Fitting a Helical Minibinder to an rRNA Metabolism Protein

A binder gains by shielding nonpolar surface from water, but it pays for any polar group that it buries without a partner. The site considered here, on an rRNA metabolism protein from the DPANN group, posed both problems at once: its helices, strands and loops placed aromatic rings and glycines among amides and charged side chains.

The target sequence: MVYVIARKKAAGKNFEVSVDFDEAMKFKKGEGDITAALNSNGIYDDVDKGTIASNDDLKAGFGTADLYDVAKKIIKEGELQKPQEFRDAEREKRIKKVVDLIIRNAVDQHGNPYTEERIRRALQEVHYHFDNRPAEVQMTEAVEKIKPIIPISIQIKKIRITIPAQYTGQIYGVLQDYTKESEEWKNNGDLEVILLIPAGMQLDFYDRINSVTHGAAQSEDISE

The starting binder, 64 residues with two helices: SREEIYRRLEEVRERFIARNRELGQRYYRAEREGDPESARAADRIFIEVQALRIELGALMDALQ

Modelled complex:
């Protein structure tokens, strides 16, 4: 049970309420009960100072001075303070996602995958900085940065796909996520493309293409 | 004439390709960037692409 401050600015003033972080997150998602989320029996100008907001200020900011109505608005519409444990967990999820992609897509000089421990150690040794960019972008960058210290490469597959003309617009948007080597438009409007796809993403790629084309696309792995 | 059909076929094909590329960019921006204007543009372009596809098919059939 971790208590944090939820705050919202309204009518030029700040309003705060002390809440249980887990229950407030549930309520923000449309689950749970406001009474389970509230830690305090009032709305504050400043929780740390203990300064209770006046009824006039609450009415000016929210149209009501009712504790539960105001608290609901502060939790749903305002900013919820994040405890350090939550921030650490979010950071670890981002790191784990990038590391898992490296494990799936990268191999050593003999074609064998690396362990998670070895990848994490290599990334730590080069002081790799993880951020909020897509995990796939960070995977490619991270592998390049650790190449000087371990023999690692991303295994790339070359895939030819032929897409019936009726699906080409929808597919062309999907193809923006992949490296396109070539494209050829057939006389009947069908589209043939050759893509360079990391090996660990092949199944996800086929699932996306089949979803859009209802299984009508033809694909061939033409790697050598 | 068959020459007129070939000429129109090339015009329609070039337009079909160009509009498909725009449609894909609009889907991408609508989905990845949450751009409602691109979503509305995609709806309009989709109708145009389908009309061009149908016309392309008809011109191909006329050459047989």
């Amino acid at each position: 049970m971790v208590y944090v401050i939820a705050r919202k600015k309204a009518a030029g003033k700040n309003f705060e309420v002390s809440v249980d972080f887990d229950e407030a997150m549930k309520f923000k998602k449309g689950e749970g009960d406001i009474t389970a989320a509230l830690n305090s029996n009032g709305i504050y100008d400043d929780v740390d100072k203990g300064t209770i907001a006046s009824n006039d200020d609450l009415k000016a900011g929210f149209g009501t001075a009712d504790l539960y109505d105001v608290a609901k608005k502060i939790i749903k519409e305002g900013e919820l303070q994040k405890p350090q444990e939550f921030r650490d967990a979010e950071r670890e999820k981002r790191i784990k996602k990038v590391v898992d992609l490296i494990i799936r897509n990268a191999v050593d000089q003999h074609g064998n995958p690396y362990t998670e421990e070895r990848i994490r150690r290599a990334l730590q040794e080069v002081h790799y900085h993880f951020d909020n960019r897509p995990a796939e972008v960070q995977m490619t960058e991270a592998v390049e940065k650790i190449k000087p210290i371990i023999p690692i490469s991303i295994q790339i597959k070359k895939i030819r796909i032929t897409i019936p003309a009726q699906y080409t617009g929808q597919i062309y948007g999907v193809l923006q996520d992949y490296t396109k080597e070539s494209e050829e438009w057939k006389n009947n409007g069908d589209l043939e493309v050759i893509l360079l796809i990391p090996a660990g993403m092949q199944l996800d790629f086929y699932d996306r293409i089949n979803s859009v084309t209802h299984g009508a696309a033809q694909s061939e792995d033409i790697s050598e | 004439s068959r020459e007129e059909i070939y000429r129109r076929l090339e015009e329609v094909r070039e337009r079909f390709i160009a509009r498909n590329r725009e449609l894909g960019q609009r889907y991408y921006r609508a989905e990845r960037e949450g751009d409602p204007e691109s979503a509305r543009a995609a709806d309009r372009i989709f109708i145009e692409v389908q009309a061009l596809r149908i016309e392309l098919g008809a011109l191909m059939d006329a050459l047989q």

All structures and effects on binding described here came from a prediction model, not from laboratory measurement. Each step altered the best design so far, called the current lead. Residues cited with numbers up to 64 belong to the binder, and higher numbers to the target.

The first step put leucine in place of Asn20, a first-helix residue that hydrogen-bonded to the target's Thr168 and Gly169 backbone and rested against Trp185. The variant's affinity was estimated to be lower than that of the current lead, and it was set aside. The model could not place it reliably. Leucine cannot make those hydrogen bonds, which may have anchored this arrangement.

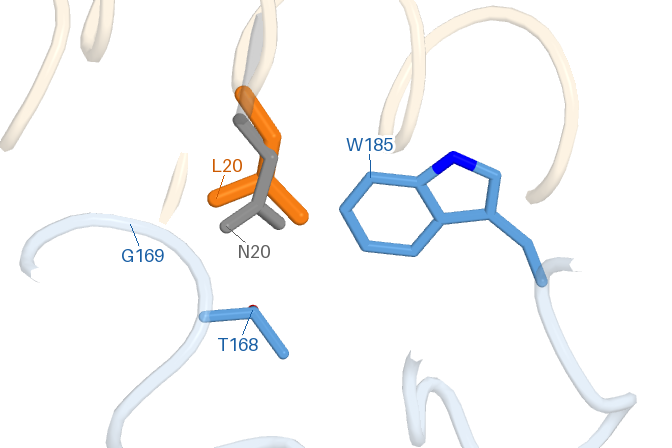
Leucine in place of Asn20 near Thr168, Gly169 and Trp185, with the old side chain gray, the new one orange and target residues blue. In every panel, a dashed line is a polar contact in that particular model; the text follows the consensus of the predictions, so the two can differ.

Next came lysine in place of Arg13, which hydrogen-bonded from the first helix to the backbone of the target's Trp185. The substitution was predicted to be favorable for binding and was kept. Lysine preserved that bond, lay against Trp185 and Asn187, and hydrogen-bonded to Asn187, which the binder's Leu9 now also touched. Its slimmer tip probably fitted better between strand and loop.

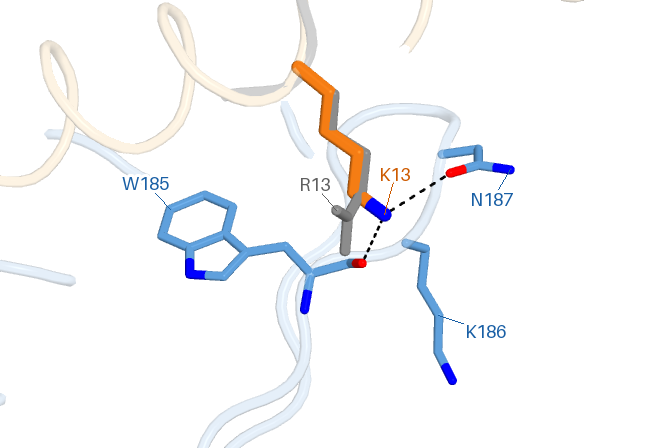
Lysine in place of Arg13, with the target's Trp185, Lys186 and Asn187.

The third step combined arginine in place of Lys13, histidine in place of Arg32 and glutamate in place of Arg53. Lys13 had the contacts just described, Arg32 paired with the target's Asp177 close to the like-charged Arg208, and Arg53, on the second helix, touched Ala165 and Gln166. The model classed the variant as strongly affinity-reducing, so the current lead stood. No dependable complex emerged. Undoing the lysine gain, weakening a salt bridge and reversing a charge could each have contributed.

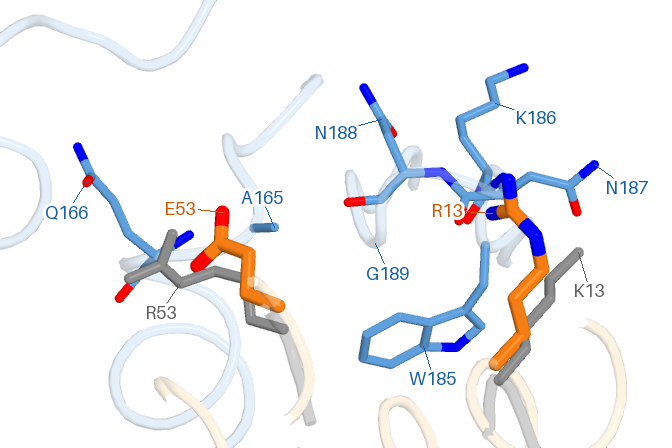
Arginine in place of Lys13 and glutamate in place of Arg53, near the target's Ala165, Gln166, Trp185 and Asn187.

Tyrosine was then tried in place of Leu9, the first-helix residue resting on the target's Asn187. In the prediction, this variant performed worse than the current lead and was dropped. Tyrosine hydrogen-bonded to Asn187, but Lys13 lost its hold on Trp185 and its packing against Asn187. The larger ring apparently gained its bonds at a neighbor's expense.

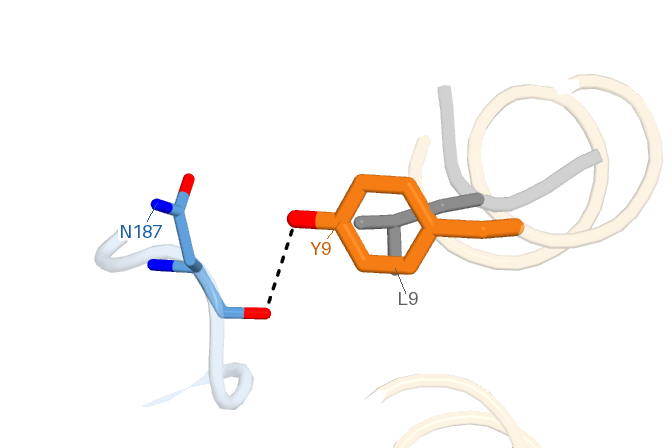
Tyrosine in place of Leu9, beside the target's Asn187.

The fifth step put lysine in place of Arg21, which reached from the first helix to form a salt bridge with the target's Glu183 and both packed against and hydrogen-bonded to Tyr172. By the model's estimate, lysine likely favored complex formation, and the variant became the current lead. The packing and salt bridge remained while the hydrogen bond disappeared, so the contacts did not explain the gain.

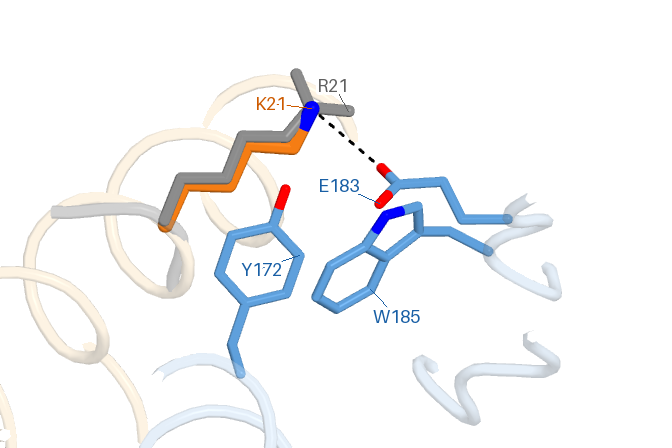
Lysine in place of Arg21, with the target's Tyr172, Glu183 and Trp185.

Leucine was next introduced in place of Phe16, Asn20 and Met60 together. Phe16 had covered the target's Trp185 and Gly189, Asn20 had bonded to Thr168 and Gly169, and Met60 had touched Asn187. In this model, the substitutions appeared to leave the binder far worse at binding, and none was kept. The binding position became uncertain, perhaps because aromatic packing and polar anchoring were removed together.

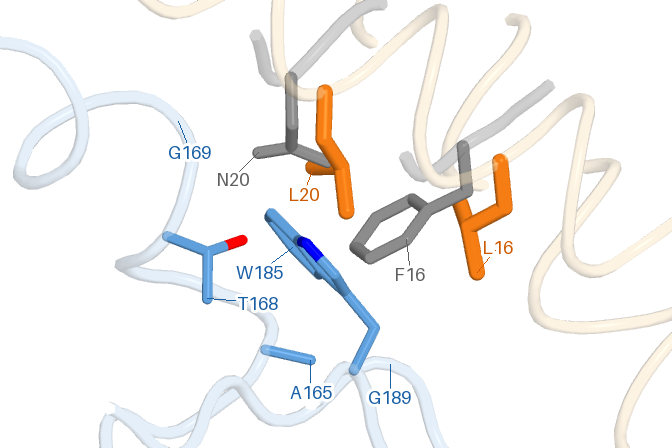
Leucine in place of Asn20 and Phe16, near the target's Thr168, Gly169, Trp185 and Gly189.

The seventh step combined arginine in place of Lys21 with phenylalanine in place of both Tyr27 and Leu56. Lys21 engaged the target's Tyr172 and Glu183, Tyr27 lay on Gly169 and Gln170, and Leu56 only grazed the loop around Asn188. Affinity was estimated to be far below that of the current lead, which was retained. The model found no convincing fit. A ring at position 56 may have crowded the loop, but no substitution could be singled out.

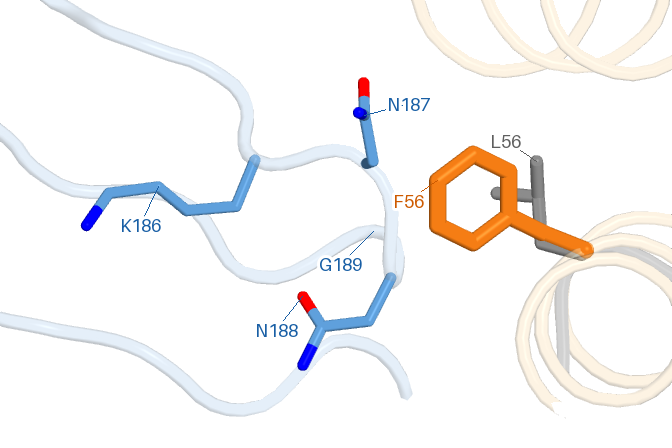
Phenylalanine in place of Leu56, near the target's Lys186, Asn187, Asn188 and Gly189.

The eighth step put leucine in place of both Asn20 and Asp43, and phenylalanine in place of Arg53. Asn20 still bonded to the target's Thr168 and Gly169. On the second helix, Asp43 had no lasting target contact, and Arg53 touched Ala165 and Gln166. The combination was predicted to be favorable for binding, and all three were carried forward.

The binder shifted on the target. Leu20 packed against Trp185, Phe53 against Trp185 and Lys186, and Leu43 against Gly169 and Gln170. Lys21 gained contact with Trp185, Gln25 with Tyr172 and Tyr28 with Val174, while Lys13 left Trp185 and Leu9 left Asn187. Glycine, lacking a side chain, lets a nonpolar group approach the backbone closely. Since Leu20 alone had been unfavorable, it probably depended on its new partners to create a more hydrophobic interface.

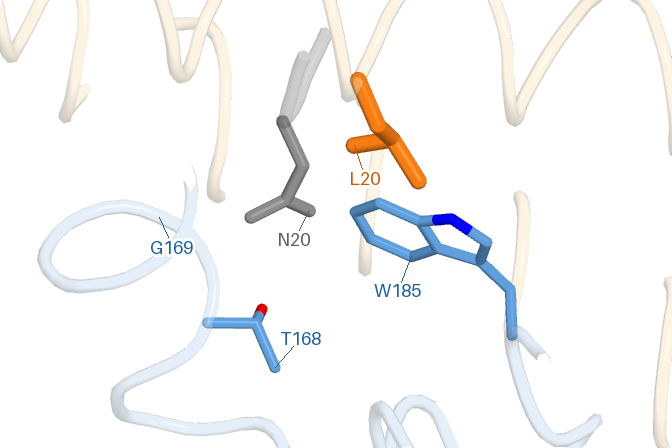
Leucine in place of Asn20, with the target's Thr168, Gly169 and Trp185.

Arginine was then tested alone in place of Lys21, which now lay against the target's Tyr172 and Trp185 and paired with Glu183. The model classed it as affinity-neutral, and lysine stayed. Arginine kept these contacts and restored the hydrogen bond to Tyr172. Here, as earlier, that bond seemed to confer no advantage.

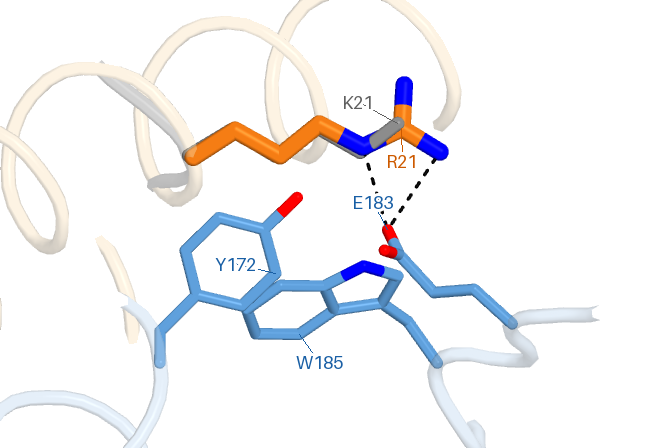
Arginine in place of Lys21, with the target's Tyr172, Glu183 and Trp185.

The tenth step put aspartate in place of Ile54, a second-helix residue packed against the target's Asn188 and Gly189. The variant was predicted to perform far worse than the current lead and was discarded. It could not be positioned with confidence. A carboxylate here would probably have shed water without finding a compensating charge, besides being poorly suited to a helix.

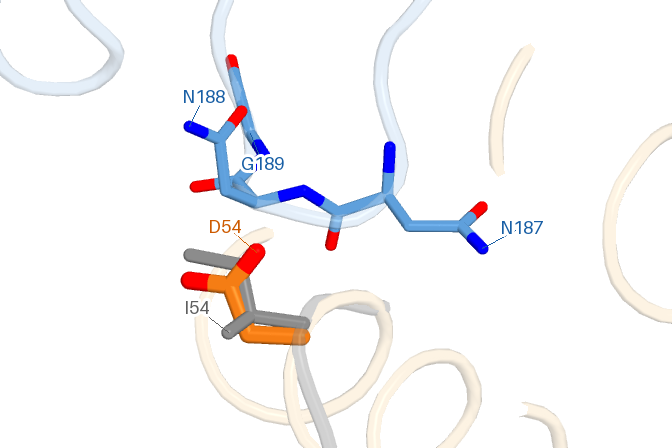
Aspartate in place of Ile54, near the target's Asn187, Asn188 and Gly189.

Threonine in place of both Tyr28 and Gly57 followed, along with histidine in place of Asp61. Tyr28 lay across the target's Gly173, Val174 and Asp177 and hydrogen-bonded to Asp177 and Arg208. Gly57 scarcely reached Asn187, whereas Asp61 hydrogen-bonded to it. According to the model, the set likely left complex formation unaffected, and it was not adopted. Thr28 retained only Gly173, and both His61 and Lys13 lacked a bond to Asn187. However, Thr57 bonded to the Asn187 backbone and Arg32 regained its salt bridge with Asp177, so gains may have offset losses.

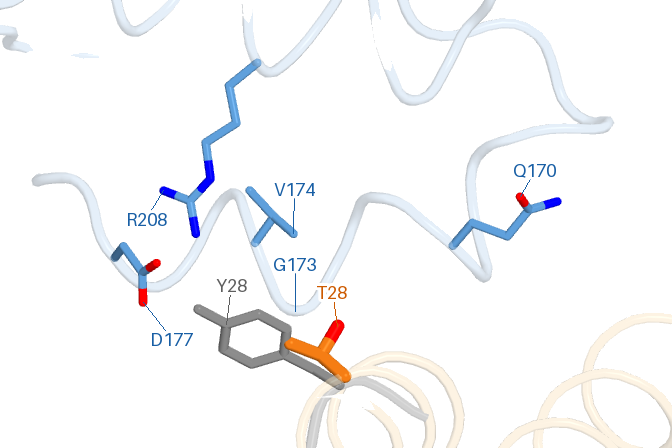
Threonine in place of Tyr28, with the target's Gly173, Val174, Asp177 and Arg208.

The twelfth step put valine in place of Leu20, serine in place of Tyr28 and isoleucine in place of Phe53. Leu20 and Phe53 both packed on the target's Trp185, while Tyr28 spanned Gly173 to Asp177. In this model, the binder appeared far worse at binding, and the current lead stood. Val20 still reached Trp185, but Ser28 and Ile53 hardly met the target. The binder's Phe46 also lost Trp185, Leu43 lost Gly169 and Gln25 lost Tyr172. Shrinking three side chains together probably loosened the whole interface.

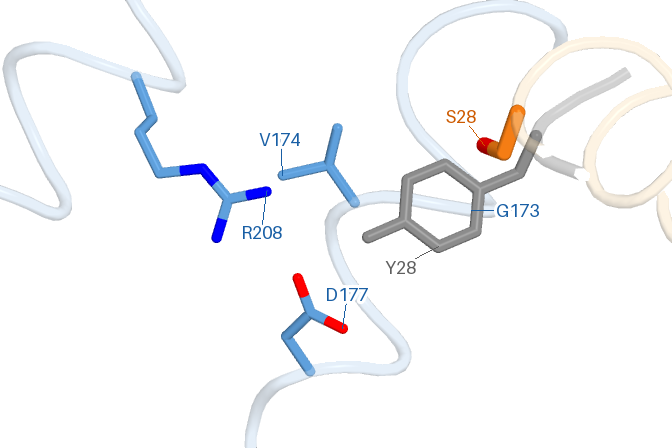
Serine in place of Tyr28, with the target's Gly173, Val174, Asp177 and Arg208.

Phenylalanine was next tried alone in place of Tyr27, which rested on the target's Gln170. Affinity was estimated to be close to that of the current lead, so tyrosine remained. The new ring made the same contact, suggesting that the hydroxyl added little.

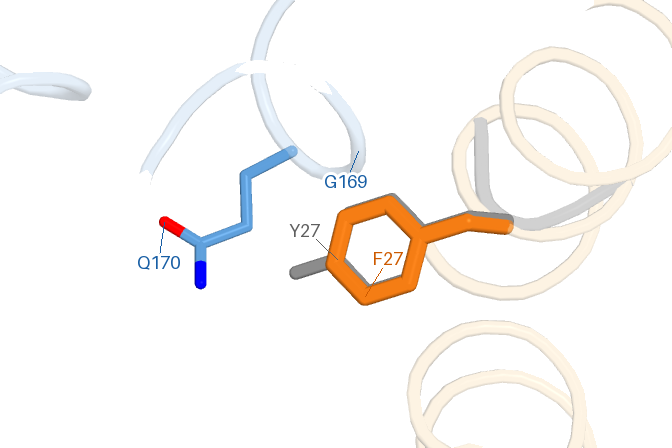
Phenylalanine in place of Tyr27, with the target's Gly169 and Gln170.

Phenylalanine in place of Tyr28 removed a hydroxyl that bonded to the target's Asp177 and Arg208. This was predicted to be neutral for binding and was not kept. The ring still covered Gly173 and Val174. The lost bonds may have been worth little more than the bonds those charged residues could make with water.

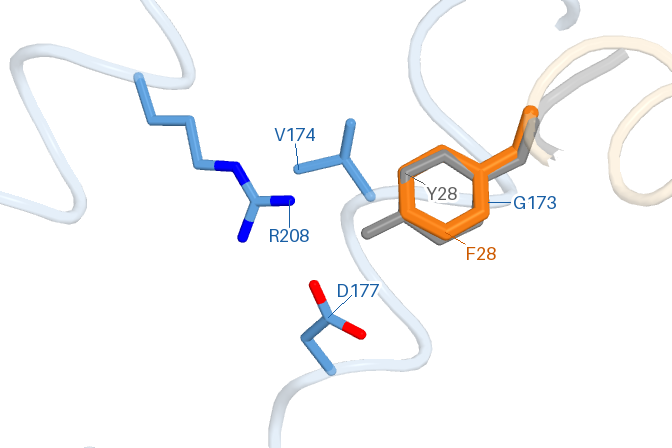
Phenylalanine in place of Tyr28, with the target's Gly173, Val174, Asp177 and Arg208.

The fifteenth step put arginine in place of Gln25, a first-helix residue leaning on the target's Tyr172. The model classed it as affinity-neutral, and glutamine stayed. Arginine packed against the same ring without forming a salt bridge, so its charge apparently contributed little.

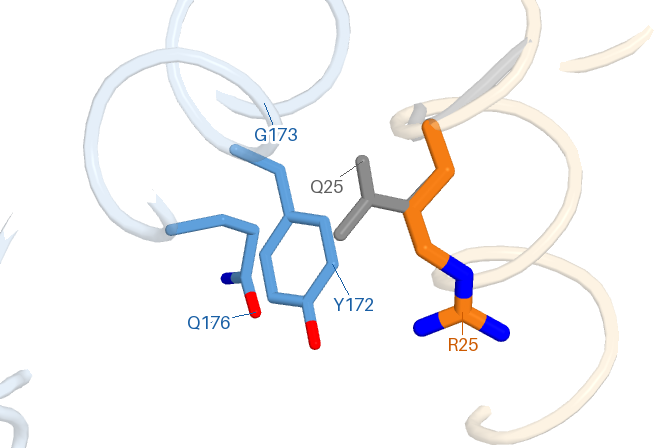
Arginine in place of Gln25, with the target's Tyr172, Gly173 and Gln176.

Methionine was then put in place of Phe46, which extended from the second helix to the target's Thr168, Gly169 and Trp185. In the prediction, the variant performed worse than the current lead and was set aside. Methionine retained only Gly169. Although Lys13 and Phe53 gained contacts, Leu43 lost Gly169, Gln50 lost its packing on Ala165 and Ile54 lost Asn188. A flexible chain probably could not bridge the target's helix and strand as the broad ring had.

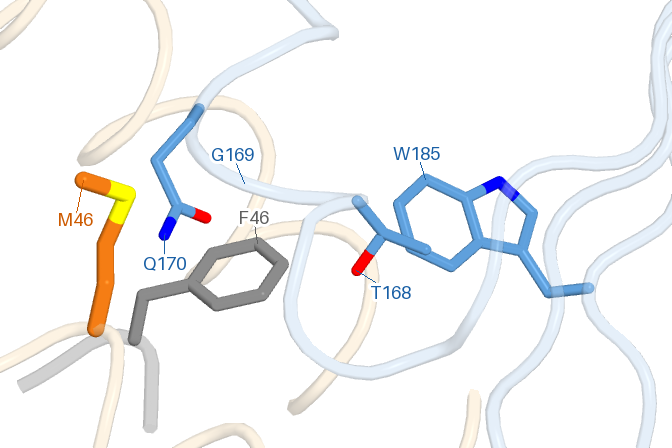
Methionine in place of Phe46, with the target's Thr168, Gly169, Gln170 and Trp185.

The best design overall was therefore the one from the eighth step, carrying Lys13, Leu20, Lys21, Leu43 and Phe53. Its interface was modelled with confidence, and it was predicted to bind far better than the starting binder.

The final sequence: SREEIYRRLEEVKERFIARLKELGQRYYRAEREGDPESARAALRIFIEVQALFIELGALMDALQ

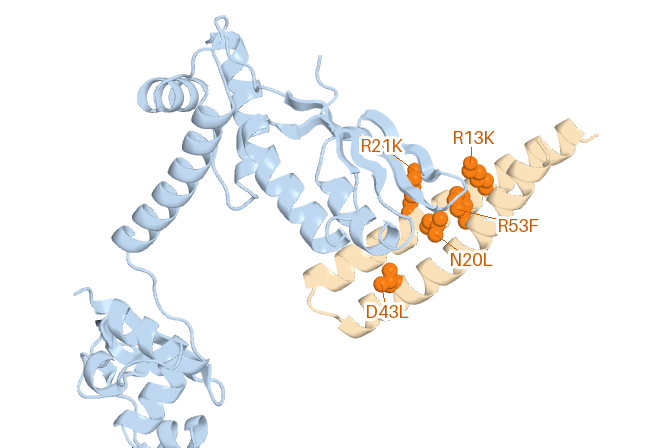
The final complex, with the target pale blue, the binder pale orange and side chains that differ from the start as orange spheres.

The predictions favored a binder that surrounded the target's Trp185 with nonpolar side chains: Ile17, Leu20, Phe46 and Phe53. Leu43 covered Gly169 and Gln170, and Ile54 covered Asn188 and Gly189. The case for Leu20, Leu43 and Phe53 rested on their use together, whereas single substitutions supported a ring at 46 and a nonpolar residue at 54.

Around this core, the predictions favored lysine at 13 near Asn187 and a positive side chain at 21 near Glu183, while Gln50 bonded to Ala165 and Thr168, and Asp61 to Asn187. Positions 25, 27 and 28 tolerated modest changes, and additional hydrogen bonds were no guarantee of improvement. The predictions argued against aspartate at 54, methionine at 46, tyrosine at 9 in the original arrangement, shrinking several packing residues at once, and removing Asn20 without supplying new nonpolar contacts elsewhere.